# Editing a minibinder against a DNA polymerase V subunit

The surface this binder covers is a patch of β-strands and neighbouring loops, where aromatic side chains lie among charged and polar ones. It belongs to the autoproteolytic subunit of translesion error-prone DNA polymerase V from a Candidatus Dojkabacteria bacterium. The binder, 79 residues long, meets it with two helices. All structures and outcomes here are computed, and none comes from an experiment.

Target: MHLIKPKKQQSKKQILFLSPVQAGFPNPADGDIESMLDLNEYLIEHPAATYFVKVKGNSMQDVHIYDGDILIVDRSLEPRHDAIVVASIDGDFTVKRLYKKDGKVKLIPANKDFSDITPKEYEDFQIWGVVKHVIHSY

Starting binder: DEELYLILRKDKRQLARLLRRLAAAKSPERRRKLRKQIFFIRIFIANVLREIALRRRRRRRRRRRRRGRRGGGEGRRRR

Here is the predicted structure of the unmutated complex.
């Protein structure tokens, strides 16, 4: 897991198409252009509380989070049951689904080859934010 | 904004806790991991403080424009 330092950038707006894109993409009509898209505005709801993480490993592949993906993590969101979170246990960072129900707390991988993690009371367990988006590049 | 101050308070508490754990830690491995976490939380605190300062600057500009509009002349050219 690597923290990606944000670069100072100006927002750039791009065209958002409202119609479904099919094979052999047709001409956009005037009515098909709803607005301009700024990815920073679209993806980042709380800029001061948002950071990016590069994924290492495959423990979350069943929710379509793959090695090399970039996560958009929001530290202002409440980590509710079933949220995907960035967490640490004794300084070891991980991305897992949060089980927080009936007084129990666990970290659940989205991959059957990996085991659930139940933080022990003597371990330093921290949640570092809720994953909002995944950026996957081919 | 109230949300930013809540985040800042949470981050400062987390920093204080990590610093106490670092002061008590003896293992070089544990100390290294704690320093890494402290580094991240300090970056997060700096980002929140920067946003607070930016919002304060925007509010001061809006107040100046409101006062200028009240004291200025009238007409289409001034909007």
């Amino acid at each position: 897991m690597h923290l990606i330092k944000p670069k100072k950038q100006q927002s750039k707006k791009q065209i958002l198409f409202l119609s479904p894109v099919q094979a052999g993409f047709p001409n956009p009509a005037d009515g098909d252009i709803e607005s301009m898209l700024d990815l920073n505005e679209y993806l980042i709801e709380h800029p001061a509380a948002t950071y990016f993480v590069k994924v290492k490993g495959n423990s979350m592949q069943d929710v379509h989070i793959y090695d090399g993906d970039i996560l958009i993590v929001d530290r202002s969101l409440e980590p509710r049951h079933d949220a995907i979170v960035v967490a640490s246990i004794d300084g070891d960072f991980t991305v897992k689904r949060l089980y927080k129900k009936d007084g129990k707390v666990k970290l659940i991988p989205a991959n059957k080859d990996f085991s659930d993690i139940t933080p022990k009371e003597y371990e330093d367990f921290q949640i570092w934010g809720v994953v909002k988006h995944v950026i996957h590049s081919y | 904004d109230e949300e930013l101050y809540l985040i800042l308070r949470k981050d400062k508490r987390q920093l204080a806790r990590l610093l106490r754990r670092l002061a008590a830690a003896k293992s070089p491995e544990r100390r290294r991991k704690l320093r890494k976490q402290i580094f991240f939380i300090r970056i997060f605190i700096a980002n929140v403080l920067r946003e607070i300062a930016l919002r304060r600057r925007r509010r001061r500009r809006r107040r100046r424009r409101r006062r200028g509009r009240r004291g200025g002349g009238e007409g289409r050219r001034r909007r």

Each design is made from, and compared with, the best binder so far, called the template. Edits always refer to binder positions.

## Design 1: L18H/F44M

The binder's Leu18, on helix 1, grazes target Asp124 and Gln126, while its Phe44, on helix 2, packs against target Tyr51, Arg75 and Trp128. With histidine and methionine in their places, predicted affinity is much lower.

Met44 keeps target Arg75 and Trp128 but misses Tyr51, and His18 makes only glancing contacts. Binder Arg17 also loses its salt bridge to target Asp124. A flexible chain may fill this aromatic site less well than a flat ring, though either edit could be responsible.

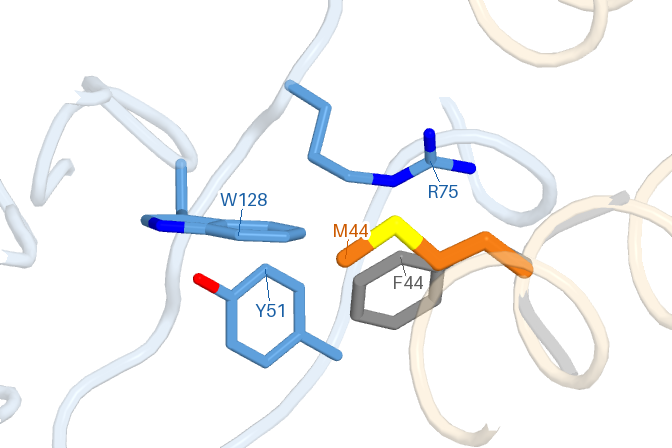
F44M beside target Tyr51, Arg75 and Trp128, with the old side chain in gray, the new one in orange and target residues in blue. Only one of the repeated predictions is pictured each time, with dashes for its possible hydrogen bonds; the text counts only contacts that most of the models share.

## Design 2: I7L/R76M

Binder Ile7, on helix 1, rests on target Ser76; binder Arg76 lies in a loop with no lasting contact. This pair of edits gives higher predicted affinity and becomes the template.

Leu7 now packs on target Ala49 and Arg75, while Met76 stays off the interface. Moving the branch one carbon outward plausibly improves the fit at position 7, but the edits are not tested separately.

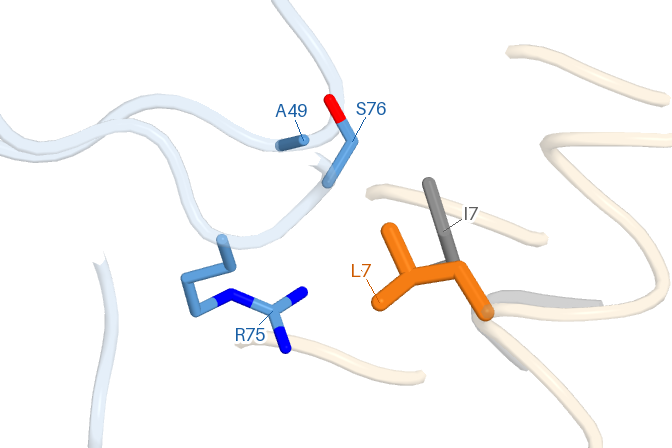
I7L with target Ala49, Arg75 and Ser76.

## Design 3: K10R/F44W

Lys10 on the binder's first helix just reaches target Arg75, and Phe44 sits against that same residue, Tyr51 and Trp128. Predicted affinity comes out far lower.

Arg10 hydrogen-bonds to the backbone of target Arg75, and Trp44 retains the old ring's partners. However, binder Phe40 leaves target Phe93, and binder Arg17 loses its bridge to Asp124. The bulkier indole may be displacing the rest of the interface.

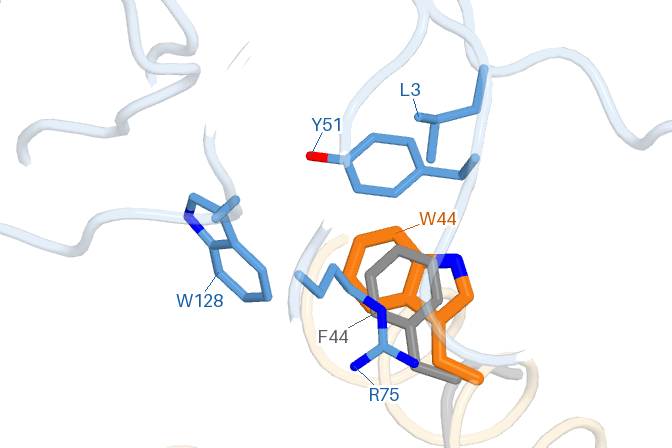
F44W among target Leu3, Tyr51, Arg75 and Trp128.

## Design 4: D11Y/F40N

Binder Asp11 forms a salt bridge with target Arg75, and binder Phe40, on helix 2, covers target Leu3 and Phe93. Replacing both leaves predicted affinity much lower.

Tyr11 packs on target Arg75 but cannot balance its charge, and Asn40 only brushes target Trp128. A charge pair and a hydrophobic contact disappear together, and both probably matter.

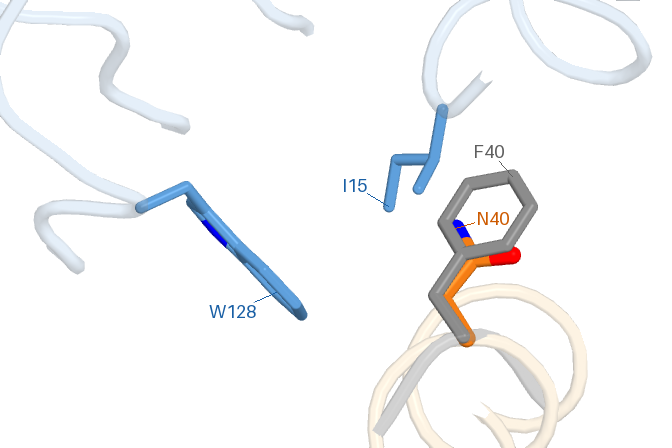
F40N with target Ile15 and Trp128, the old binder overlaid on the new pose.

## Design 5: F44Y/E51W

Here the binder's Phe44, against target Tyr51, Arg75 and Trp128, gains a hydroxyl, and its Glu51, on target Ala48, becomes tryptophan. The result is a far lower predicted affinity.

Tyr44 keeps the same neighbours and Trp51 adds target Pro47, so the contacts do not explain the drop. Burying a hydroxyl may be costly, or the tryptophan may be too large.

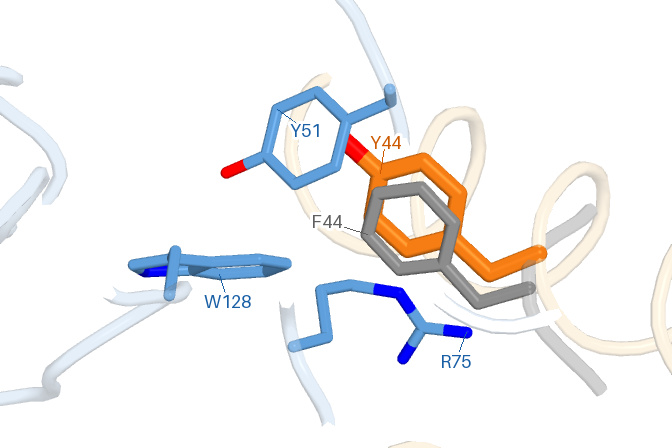
F44Y next to target Tyr51, Arg75 and Trp128.

## Design 6: R17K/F44H

Binder Arg17 pairs with target Asp124 from helix 1, and Phe44 occupies its site at target Tyr51, Arg75 and Trp128. With lysine and histidine, predicted affinity is much lower.

Lys17 keeps the positive charge yet scarcely reaches target Asp124, perhaps because it is shorter. His44 touches the usual partners, but its polar ring may suit them less well.

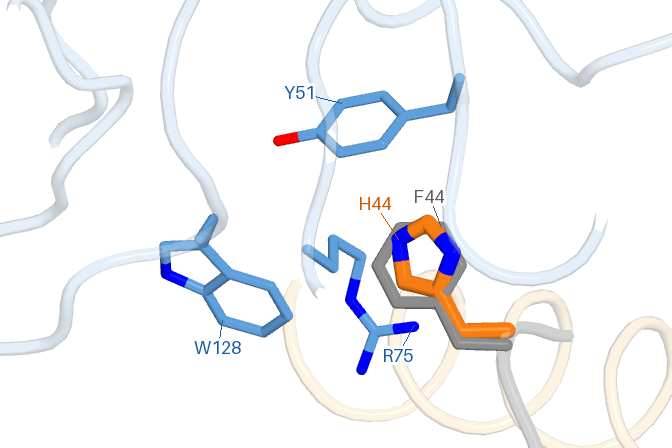
F44H against target Tyr51, Arg75 and Trp128.

## Design 7: N47Q/E51H

Further along helix 2, binder Asn47 grazes target Ala48 and binder Glu51 packs on it. Predicted affinity is higher after these edits, so they join I7L/R76M in the template.

Gln47 hydrogen-bonds to the backbone of target Pro47 and Thr50 and packs on Ala48, while His51 lies against Pro47 and Ala48. Glutamine's extra methylene seems to bring its amide within reach of the main chain, although the credit may be shared with histidine.

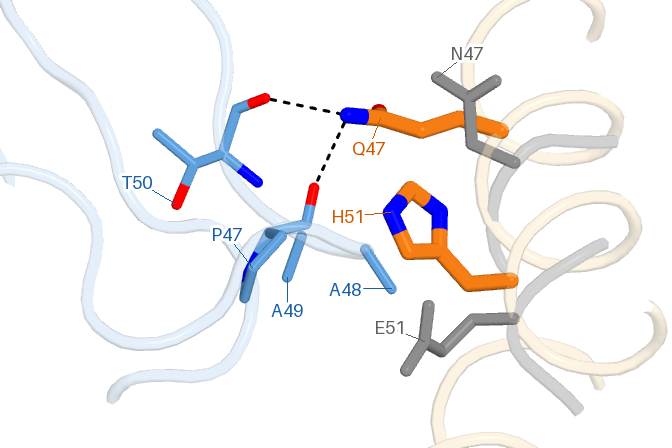
N47Q/E51H along target Pro47, Ala48, Ala49 and Thr50.

## Design 8: L18S/F44L

The binder's Leu18, lightly touching target Asp124 and Gln126, becomes serine, and Phe44, on target Tyr51, Arg75 and Trp128, becomes leucine. This design has lower predicted affinity.

Leu44 preserves those contacts and Ser18 skims target Gln126, which loses its hydrogen bonds to binder Arg17 and Gln37. The drop is milder than with the earlier replacements of Phe44, possibly because leucine is compact and nonpolar, but the accompanying edits differ too.

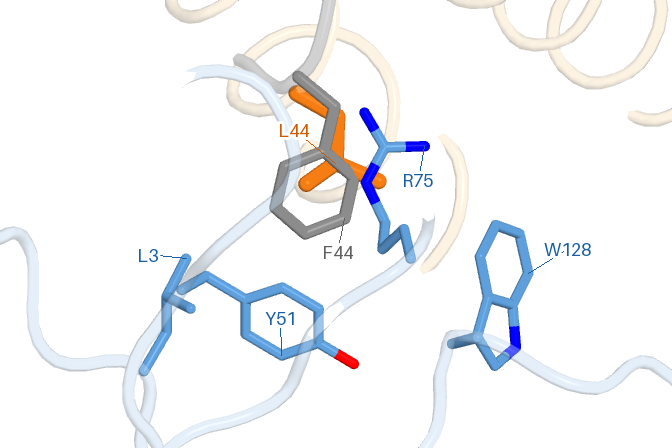
F44L surrounded by target Leu3, Tyr51, Arg75 and Trp128.

## Design 9: Q14R/Q37D

Binder Gln14 and Gln37, one on each helix, hydrogen-bond to target Gln126, and Gln37 also packs on Gly91, Phe93 and Trp128. Swapping them for charged residues makes predicted affinity far lower.

Arg14 keeps its hydrogen bond and adds contacts with target Trp128 and the Ile127 backbone. Asp37 retains only Trp128, and binder Arg17 loses its bonds to target Asp124 and Gln126. A short, charged side chain is probably ill suited to the aromatic surface facing position 37.

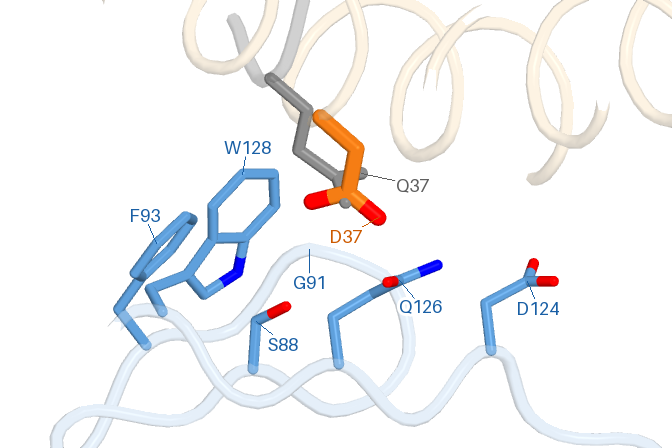
Q37D near target Gly91, Phe93, Gln126 and Trp128.

## Design 10: R57Y/R64H

Neither Arg57 nor Arg64, late in the binder's second helix, makes steady contact with the target. Predicted affinity is essentially unchanged, and the template stays.

The new side chains also remain off the interface, which likely explains the indifference.

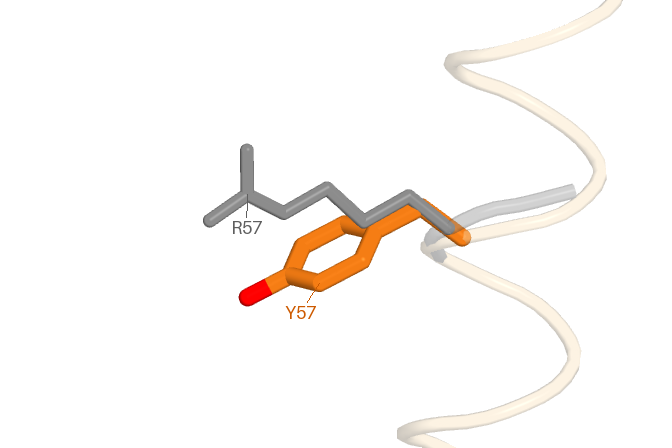
R57Y, with no target residue near enough to draw.

## Design 11: F44E/H51Y

Binder Phe44 contacts target Tyr51, Arg75 and Trp128, and binder His51 contacts target Pro47 and Ala48. Glutamate and tyrosine at these positions yield much lower predicted affinity.

The pose shifts. Glu44 forms a salt bridge with target Arg75 but abandons both aromatic partners, and binder Phe40 leaves target Phe93. The binder's Tyr51 keeps the histidine's contacts. The new charge pair apparently cannot replace the lost packing.

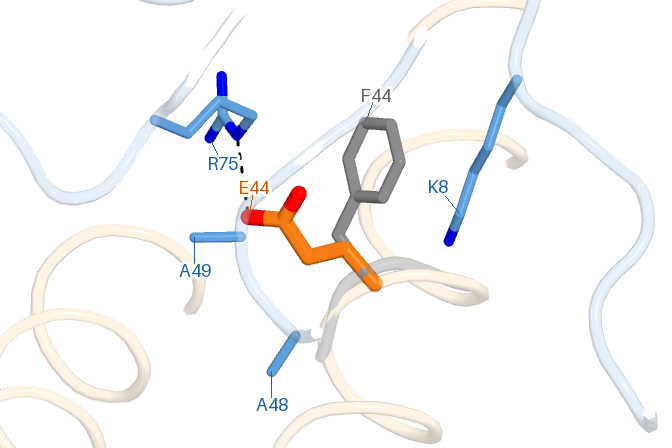
F44E with target Lys8, Ala48, Ala49 and Arg75, the old binder superimposed on the new pose.

## Design 12: I41T/G75W

Binder Ile41, on helix 2, brushes target Trp128, and binder Gly75 sits in a loop without stable contacts. The edits leave predicted affinity about the same and are not kept.

Thr41 is just as peripheral, and Trp75 finds no partner. Binder Arg17 and Gln37 lose their hydrogen bonds to target Gln126, suggesting that these bonds contribute little.

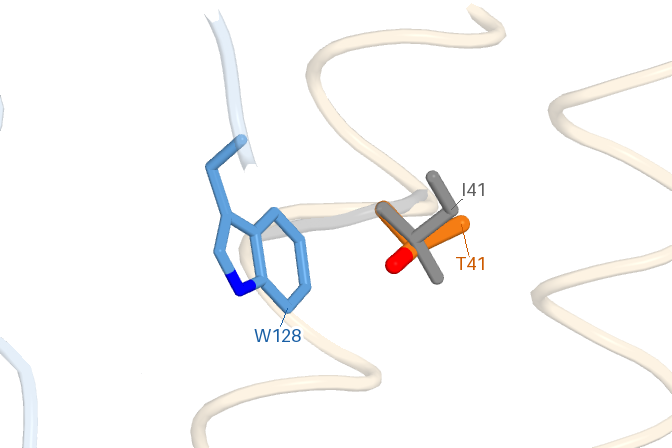
I41T beside target Trp128.

## Design 13: R21Y/I43S

The binder's Arg21 packs on target Asp124 and forms a salt bridge with it, while its Ile43 touches target Leu3. Predicted affinity holds roughly level, so the template is retained.

Tyr21 still packs on target Asp124, Ser43 hydrogen-bonds to target Lys5, and binder Phe44 picks up Leu3. Either the old contacts are dispensable or the new ones offset them.

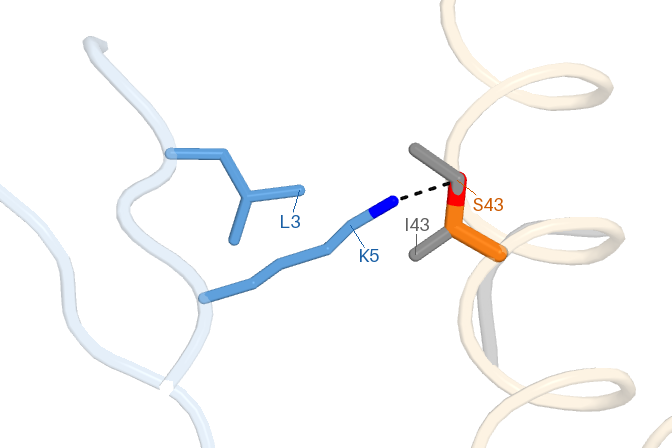
I43S with target Leu3 and Lys5.

## Design 14: L18A/K33E

Binder Leu18 skims target Asp124 and Gln126; binder Lys33, on helix 2, packs on target Gly91 and pairs with Asp92. Much lower predicted affinity follows these edits.

Ala18 has no steady contact, and Glu33 puts a negative charge beside target Asp92. Repulsion is the likeliest cause, though binder Arg17 also loses its bridge to target Asp124.

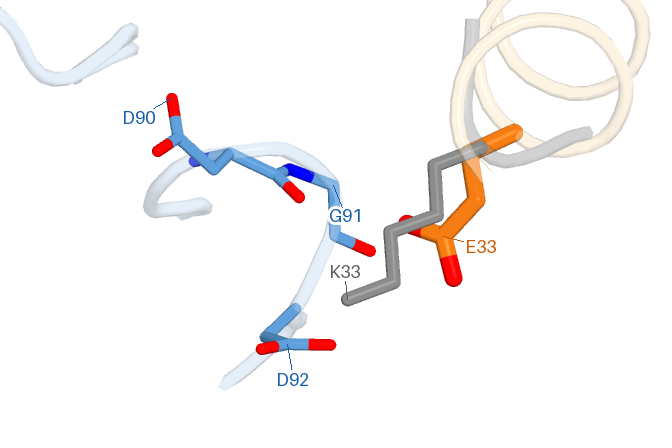
K33E facing target Asp90, Gly91 and Asp92.

## Design 15: F40L/F44N

Binder Phe40 covers target Met1, Leu3 and Phe93, one helical turn from Phe44 on target Tyr51, Arg75 and Trp128. Without the two rings, predicted affinity is far lower.

Leu40 reaches target Phe93 and Trp128 but releases Met1 and Leu3, and Asn44 keeps only Arg75. The smaller side chains probably leave much of the hydrophobic patch uncovered.

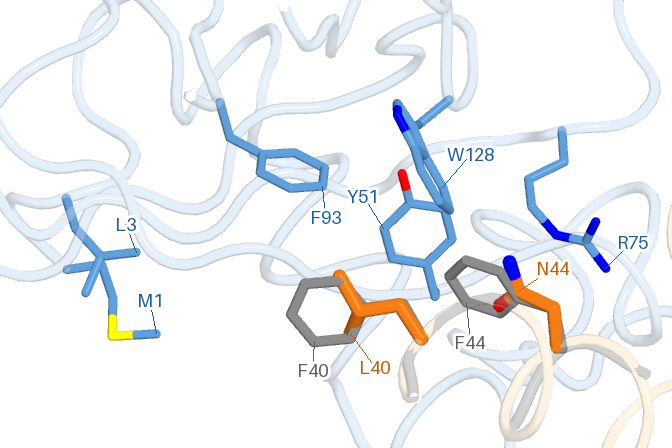
F40L/F44N over target Met1, Leu3, Tyr51, Arg75, Phe93 and Trp128.

## Design 16: Q37L/F44V

Binder Gln37 lies on target Gly91, Phe93 and Trp128 and bonds to Gln126, while Phe44 meets target Tyr51, Arg75 and Trp128. With leucine and valine, the binder shows much lower predicted affinity.

Leu37 keeps the packing without the hydrogen bond, and Val44 touches only target Arg75. Since designs 12 and 13 tolerate losing that bond, valine's short reach is the stronger suspect.

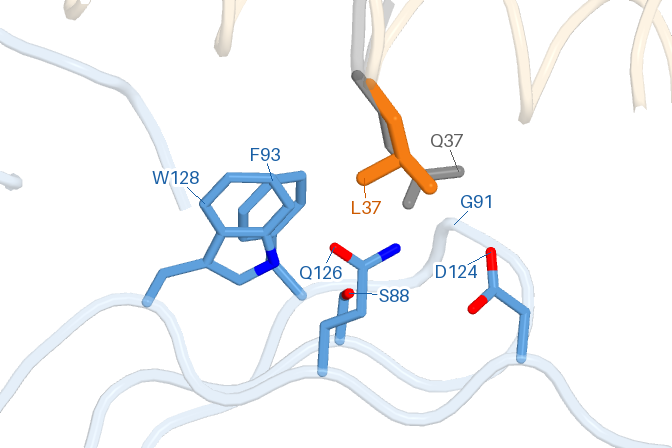
Q37L amid target Gly91, Phe93, Gln126 and Trp128.

## What this target wants from a binder

Design 7 is the best overall. It carries I7L/N47Q/E51H/R76M, with a confidently modelled interface and higher predicted affinity than the start.

Final binder: DEELYLLLRKDKRQLARLLRRLAAAKSPERRRKLRKQIFFIRIFIAQVLRHIALRRRRRRRRRRRRRGRRGGGEGMRRR

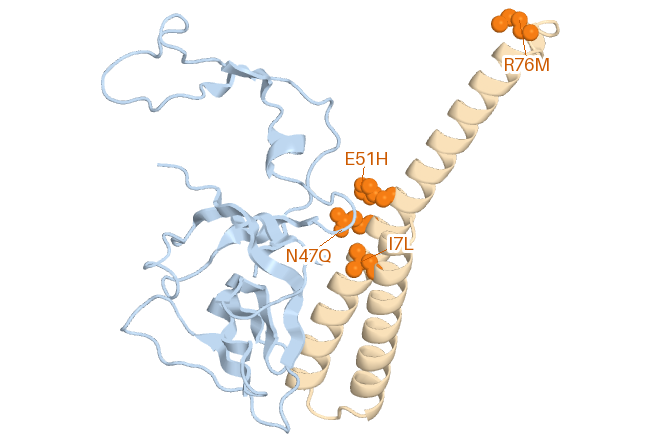
The whole final complex, with the target in pale blue, the binder in pale orange and side chains that differ from the start as orange spheres.

Because edits come in pairs, the role of each position is inferred. The predictions favor a hydrophobic centre, with binder Phe44 against target Tyr51, Arg75 and Trp128, and binder Phe40 over target Met1, Leu3 and Phe93. Every design that replaces either ring has lower predicted affinity, even when the substitute is aromatic. Beside them, binder Gln37 supplies an uncharged side chain long enough to lie across target Phe93 and Trp128.

Around this centre, the predictions favor complementary charges: binder Asp11 for target Arg75, Arg17 for target Asp124, and Lys33 for target Asp92. At the target loop spanning Pro47 to Ala49, they favor the binder's nonpolar Leu7, a Gln47 that reaches the backbone, and a His51 ring for packing.

Binder positions 21, 41, 43, 57, 64 and 75 tolerate the changes tried. The predictions argue against shrinking, enlarging or adding polarity to Phe44, removing the ring at position 40, and placing acidic side chains at binder positions 33 or 37.